Binder substitutions at an acidic surface of a CopG family regulator

An aspartate within reach of both binder helices was the most distinctive residue of this site, a largely helical and acidic surface on a CopG family transcriptional regulator from a Betaproteobacteria bacterium.

The target sequence was: MNIGYVALTIPDDVVTWINGHFREIDRATAIGLLEDAVDEWDKPVEARLLRCLVIGARGDIDRLSDLVEELRIDNEDVILSGEYESRGGDLVKVRDLNEPLGDS

The starting 76-residue minibinder was: DPIRPGETGREYRHRRKRRRRYRWLVRVKKAFLREYIALYQAAVAAGSPREVVEALREAVIRTYNAIQTRLAKLAQ

Here is the predicted structure of the unmutated complex.
């Protein structure tokens, strides 16, 4: 438990991102998918991973569903999808999602 | 890769997007695998501590297995 600063479920910055980037009809589903991921893990899901899920999904609810399932298999793929891009054939870290998401 | 019998346009686009992402992940992980193999070989040649050599060997195995998992999903 993070004393004083840890959100108990889905962090506010992630919720704000969902409301700004997912279609209205998908927002409740997106929240539910993240809550299921948090509930199903044997250990706390870091905020970084939740940010990677919603960033990597790019507002696509089907892609978010795929990424949540992939978290259970290999969390590296989720991190790659959220923090990295290929630029000119090179893998480049383009975001540090240990930091809270900015304005949505 | 053509649309399948009974597949909706939405399902087709989703499958195509998923396959493109998986191919990208395989390319990335193949690059990681090459680097881990090179690091492992260098550590063996240098007589590095057993713990270092074994950690690199495990990284090679994990990366190879992750590639195989994604290739299997692409074959479906």
């Amino acid at each position: 438990m993070n004393i004083g600063y840890v959100a108990l479920t889905i962090p506010d910055d992630v919720v704000t991102w969902i409301n700004g980037h997912f279609r209205e009809i998908d927002r409740a589903t997106a929240i539910g998918l993240l809550e299921d991921a948090v509930d199903e893990w044997d250990k706390p899901v870091e905020a970084r991973l939740l940010r990677c899920l919603v960033i990597g999904a790019r507002g696509d609810i089907d892609r978010l569903s795929d990424l949540v399932e992939e978290l259970r298999i290999d969390n590296e793929d989720v991190i790659l999808s959220g923090e990295y891009e290929s630029r000119g054939g090179d893998l480049v870290k383009v975001r540090d999602l240990n930091e809270p998401l900015g304005d949505s | 890769d053509p649309i399948r019998p009974g597949e909706t346009g939405r399902e087709y686009r989703h499958r195509r997007k998923r396959r493109r992402r998986y191919r990208w992940l395989v390319r990335v992980k193949k690059a990681f695998l090459r680097e881990y193999i090179a690091l492992y070989q260098a550590a063996v040649a240098a007589g590095s501590p057993r713990e270092v050599v074994e950690a690199l060997r495990e990284a090679v195995i994990r990366t190879y297995n992750a590639i195989q998992t994604r290739l299997a999903k692409l074959a479906q």

All structures were computed, and each change in binding reflects how a structure prediction model rated the variant's interface, with nothing measured.

That aspartate, target Asp77, formed salt bridges with Lys29 on the binder's first helix and Arg70 on its second. Other basic binder residues met target Asp62, Asp66, Glu70, Asp74 and Glu76, while hydrophobic ones covered target Leu80 and Leu91. Each round modified the best design so far, the incumbent, and was compared with it.

The first round put glutamine in place of binder Arg10 and asparagine in place of Arg70, and predicted affinity decreased sharply. The arginines had paired with target Asp62 and Asp77, respectively. Neutral amides cannot form salt bridges, which may explain why the variant had no reliable placement, although neither substitution was tested alone.

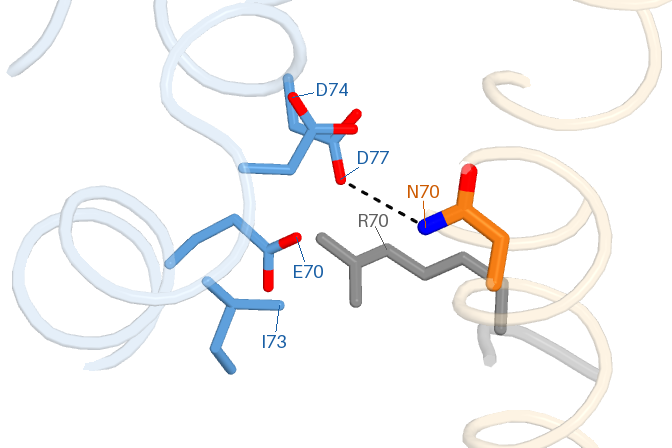
Asparagine in place of binder Arg70 near target Glu70, Ile73, Asp74 and Asp77, with the old side chain gray, the new one orange and target residues blue. Here and below, any dashes link polar atoms that lie close in one sampled model; only those that persist from model to model count as bonds in the text.

Glycine in place of Ala66 and glutamine in place of Arg70, both on the binder's second helix, were predicted to destabilize the complex greatly. Ala66 had only grazed target Asp74, and the variant's binding mode was uncertain. Glycine may have loosened the helix while glutamine gave up the ionic link to Asp77.

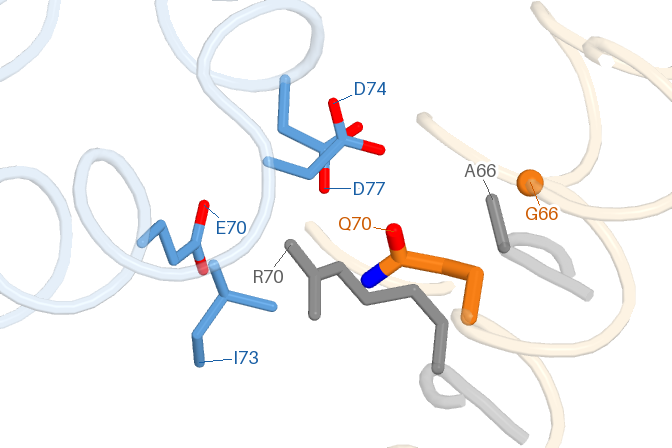
Glycine in place of binder Ala66 and glutamine in place of Arg70, with target Glu70, Ile73, Asp74 and Asp77.

With glutamine in place of Leu25 on the binder's first helix, predicted binding was much weaker. The leucine had rested against target Asp77 and Leu80. No convincing complex emerged, suggesting that a polar amide was a poor replacement for this hydrophobic packing.

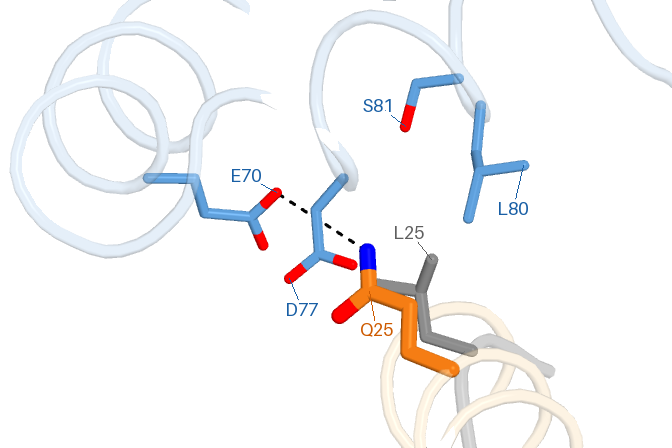
Glutamine in place of binder Leu25, with target Glu70, Asp77, Leu80 and Ser81.

The fourth round combined lysine in place of binder Arg18 with alanine in place of Lys29 and was predicted to be strongly deleterious. Arg18 had paired with target Asp66, and Lys29 with the cluster of Asp74, Glu76 and Asp77. Lysine kept the charge at position 18, so stripping the cluster of its partner seemed the likelier cause, though the variant could not be placed well enough to tell.

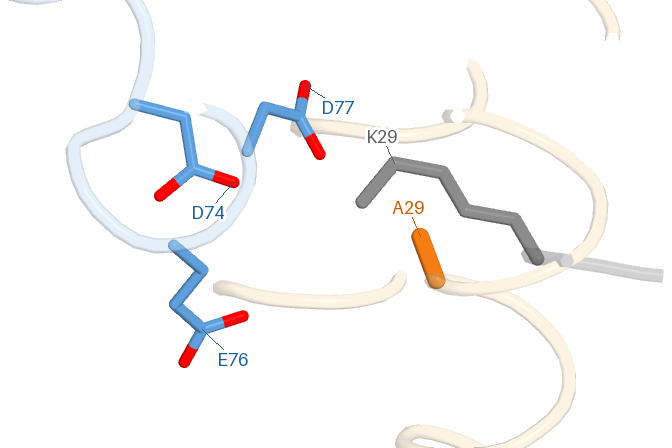
Alanine in place of binder Lys29, with target Asp74, Glu76 and Asp77.

Leucine in place of Val28, on the binder's first helix, caused a large decrease in predicted affinity. Valine had fitted against target Leu80 and Leu91. The variant had no dependable orientation, perhaps because the longer side chain crowded those leucines.

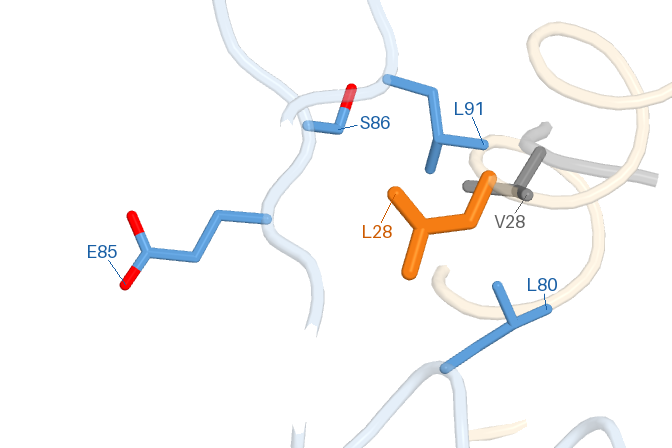
Leucine in place of binder Val28, with target Leu80, Glu85, Ser86 and Leu91.

Tyrosine in place of binder His14, together with asparagine in place of Arg18, left predicted binding far weaker. His14 had lain against target Asp62 and hydrogen bonded to Asp66, the partner of Arg18 one turn along the helix. Changing both may have deprived Asp66 of support, and the model settled on no clear arrangement.

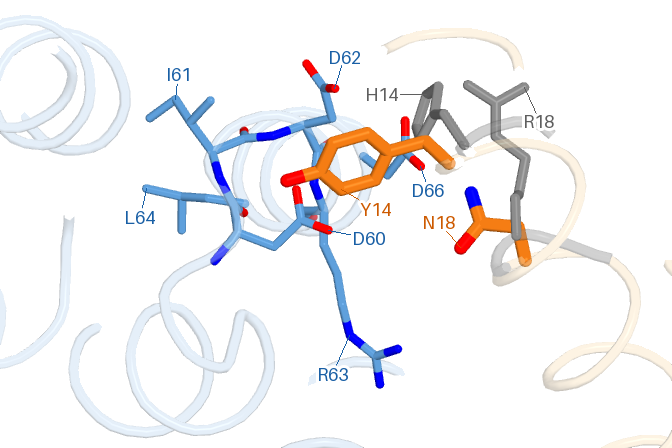
Tyrosine in place of binder His14 and asparagine in place of Arg18, overlaid on the incumbent's pose, with target Asp60, Ile61, Asp62, Arg63, Leu64 and Asp66.

Arginine in place of binder Lys29 was predicted to destabilize the complex severely. The charge was preserved, yet no credible complex formed. By inference, lysine's compact ammonium group fitted among target Asp74, Glu76 and Asp77 in a way that the broad guanidinium group did not.

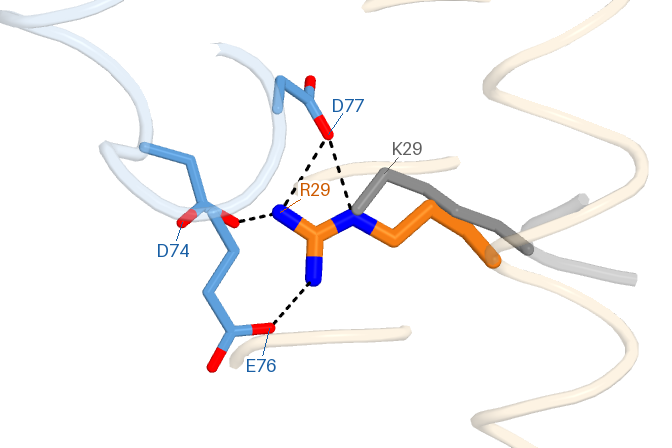
Arginine in place of binder Lys29, with target Asp74, Glu76 and Asp77.

The eighth round introduced threonine in place of binder Val28 and methionine in place of Phe32, and predicted affinity increased. Both original residues had touched target Leu80 and Leu91. Threonine, similar in size to valine, only brushed Leu91, and flexible methionine retained just the phenylalanine's contact with Glu76. Binder Arg21 lost its salt bridge to Asp66 but gained hydrogen bonds to Ser81 and the Asp77 backbone, while binder Trp24 parted from Leu80 and Ser86. These mixed changes did not clearly explain the gain. Both substitutions passed into the new incumbent.

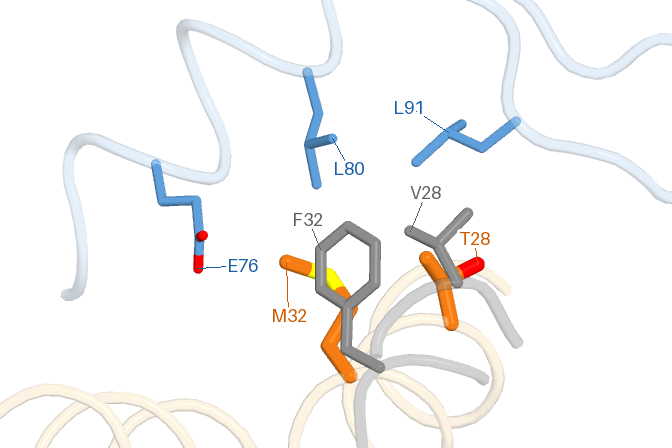
Threonine in place of binder Val28 and methionine in place of Phe32, with target Glu76, Leu80 and Leu91.

Predicted binding was much weaker with methionine in place of binder Lys29 and asparagine in place of Arg62. From separate helices, both original residues had formed salt bridges with target Asp74. The variant's position was unresolved, plausibly because neutral side chains left the acidic cluster uncompensated.

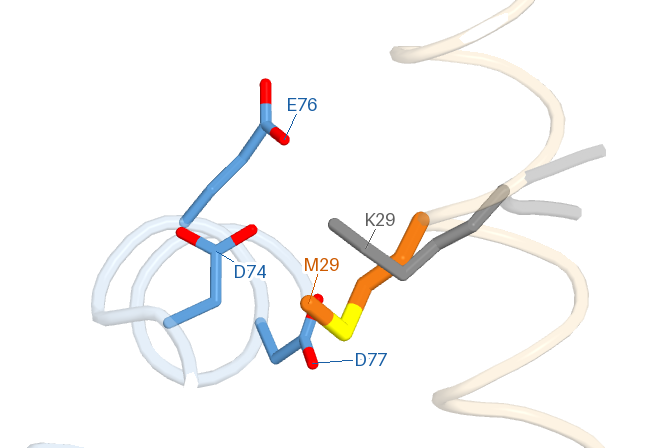
Methionine in place of binder Lys29, overlaid on the incumbent's pose, with target Asp74, Glu76 and Asp77.

Lysine in place of binder Leu25 and alanine in place of Arg70 were together predicted to be highly deleterious. Leu25 had leaned on target Asp77, while Arg70 had paired with Glu70 and Asp77 and lain along Ile73. Alanine was presumably too short to reach them, and the added lysine did not restore a trustworthy complex.

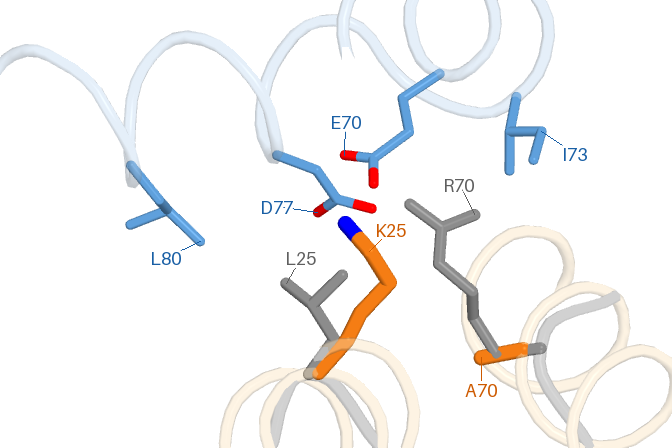
Lysine in place of binder Leu25 and alanine in place of Arg70, overlaid on the incumbent's pose, with target Glu70, Ile73, Asp77 and Leu80.

In the eleventh round, glycine in place of binder Arg18 and lysine in place of Arg70 lowered predicted affinity steeply. Lysine formed salt bridges with target Glu70, Asp74 and Asp77 but no longer covered Ile73, and glycine abandoned Asp66. Binder Arg21 lost its links to Glu70, Asp77 and Ser81. A new hydrogen bond from binder Tyr22 to Glu70, and renewed packing of Trp24 and Leu25 against target Leu80, evidently did not compensate.

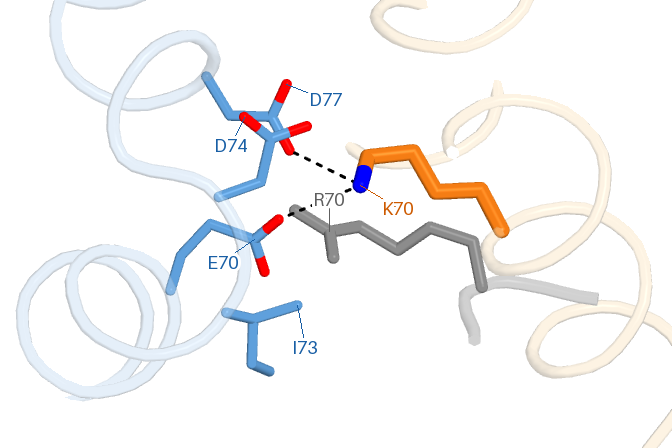
Lysine in place of binder Arg70, with target Glu70, Ile73, Asp74 and Asp77.

Glutamate in place of binder Arg21, with tyrosine in place of Arg62, was predicted to destabilize the complex markedly. Although close to the like-charged target Arg63, Arg21 had engaged Glu70, Ser81 and the Asp77 backbone. Glutamate probably repelled the surrounding acids, and tyrosine could not keep the salt bridge to Asp74. The variant docked with little certainty.

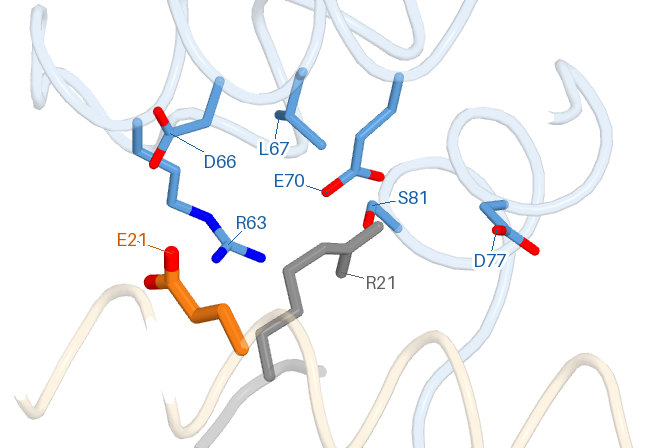
Glutamate in place of binder Arg21, overlaid on the incumbent's pose, with target Arg63, Asp66, Leu67, Glu70, Asp77 and Ser81.

Glutamine in place of binder His14 and glutamate in place of Lys29 gave far weaker predicted binding. Glutamine might have mimicked the histidine's hydrogen bond to target Asp66, but glutamate brought a negative charge toward Asp74, Glu76 and Asp77. Repulsion there was a plausible reason that no definite interface appeared.

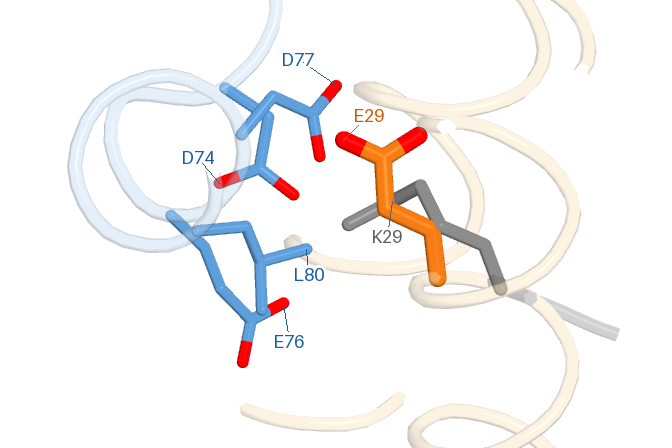
Glutamate in place of binder Lys29, overlaid on the incumbent's pose, with target Asp74, Glu76, Asp77 and Leu80.

Predicted affinity fell heavily with isoleucine in place of binder Leu25 and phenylalanine in place of Ala66. The original residues had sat against target Asp77 and Asp74, respectively. Either the altered branching or the bulky ring could have spoiled the fit, but the modelled complex was too uncertain to say.

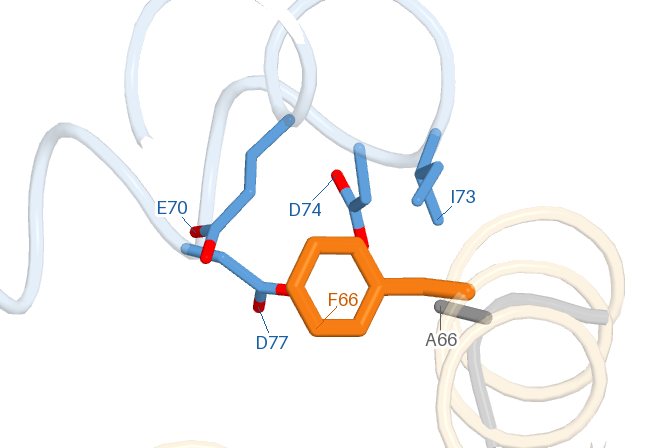
Isoleucine in place of binder Leu25 and phenylalanine in place of Ala66, overlaid on the incumbent's pose, with target Glu70, Ile73, Asp74 and Asp77.

Isoleucine in place of Thr69, on the binder's second helix, was predicted to be beneficial. Both side chains touched target Ile73, but exchanging a hydroxyl for hydrocarbon probably gave that nonpolar residue a better partner. Elsewhere, binder Lys17 gained a salt bridge to target Asp60, and binder Ala66 lost contact with Asp74. This variant became the incumbent.

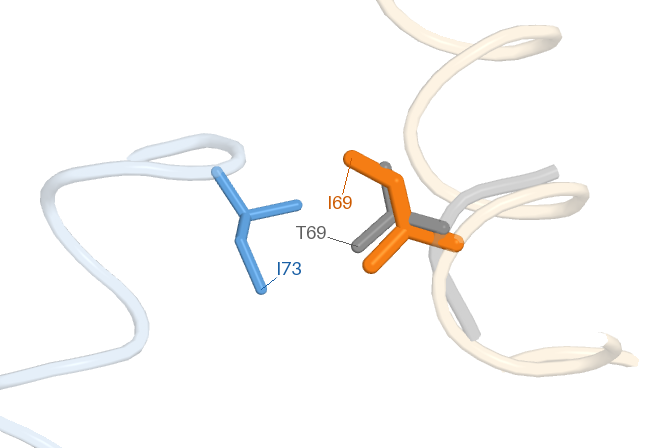
Isoleucine in place of binder Thr69, with target Ile73.

The sixteenth round placed histidine in place of binder Arg21 and threonine in place of Ile69, and predicted binding was much weaker. Shorter and mostly uncharged, histidine was unlikely to reproduce the arginine's links to target Glu70, Asp77 and Ser81. Since threonine merely restored a previously tolerated partner for Ile73, histidine was the likelier reason that the binding mode became unclear.

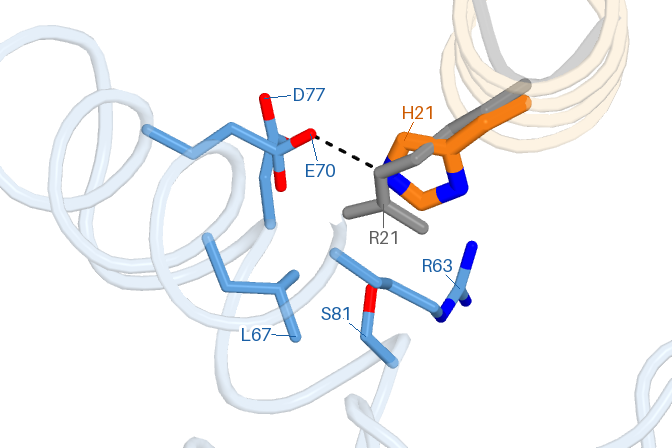
Histidine in place of binder Arg21, with target Arg63, Leu67, Glu70, Asp77 and Ser81.

Arginine in place of binder Tyr36 and tyrosine in place of Arg70 were predicted to stabilize the complex. On the first helix, a hydrogen bond to target Glu76 became a salt bridge. On the second, Tyr70 gave up the arginine's salt bridges but lay across target Glu70, Ile73 and Asp77, hydrogen bonding to the last. Binder Lys73 also paired with target Glu69, and Arg18 and Arg21 packed against their acidic partners, though Arg21 released Ser81. Position 70 therefore did not require a charge in this setting, and broad packing with a hydrogen bond donor may have sufficed. Both substitutions were carried forward, their separate contributions unknown.

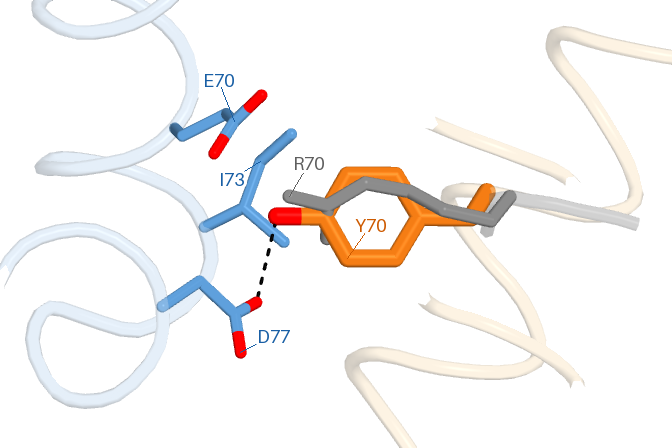
Tyrosine in place of binder Arg70, with target Glu70, Ile73 and Asp77.

Leucine in place of binder Arg36 and leucine in place of Gln68 produced a large drop in predicted affinity. Position 68 had no persistent target contact before or after. Leu36 did not engage target Glu76, and binder Lys29 lost its salt bridge to the same residue, so leaving that carboxylate without partners was the probable cause.

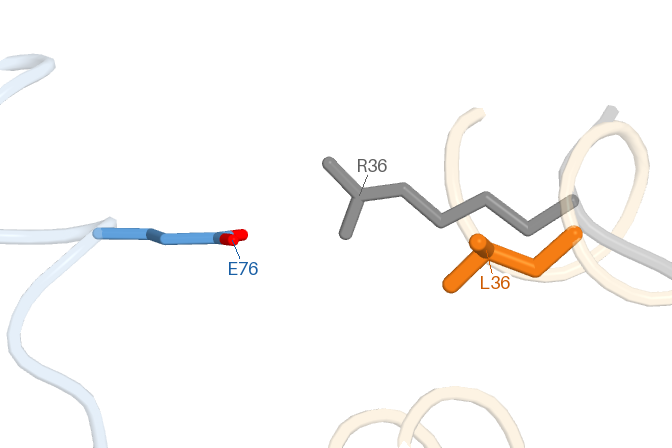
Leucine in place of binder Arg36, with target Glu76.

The best design overall came from the seventeenth round and carried Thr28, Met32, Arg36, Ile69 and Tyr70. Its interface was modelled with confidence, and its predicted binding was far stronger than that of the starting design.

Its sequence was: DPIRPGETGREYRHRRKRRRRYRWLVRTKKAMLRERIALYQAAVAAGSPREVVEALREAVIRTYNAIQIYLAKLAQ

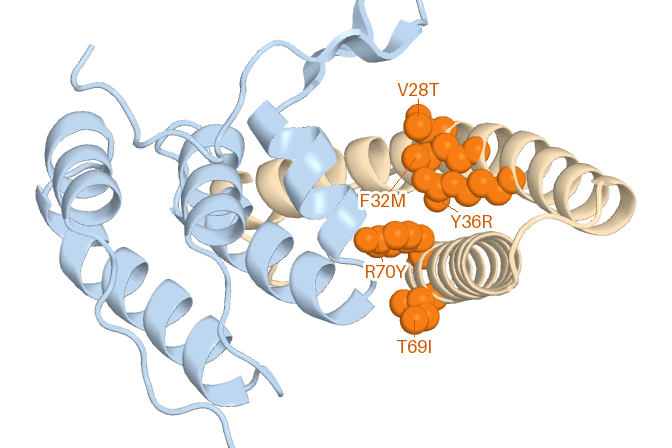
The final complex, with the target pale blue, the binder pale orange and side chains that differ from the start shown as orange spheres.

The predictions favored a binder that met this target's acids with well-fitted basic side chains: Lys29 at target Asp74, Glu76 and Asp77, flanked by binder Arg36 and Arg62, with Arg21 at target Glu70 and Arg10, His14 and Arg18 at target Asp62 and Asp66. They also favored Leu25 against target Asp77, and Ile69 and Tyr70 over target Ile73, with compact side chains at binder positions 28 and 66 and methionine at 32. The clearest substitutions to avoid, each tested alone, were arginine at 29, glutamine at 25 and leucine at 28. Paired substitutions further argued against acidic residues facing the site, glycine in the contacting helices, short side chains at binder position 70 and a hydrophobic residue at 36.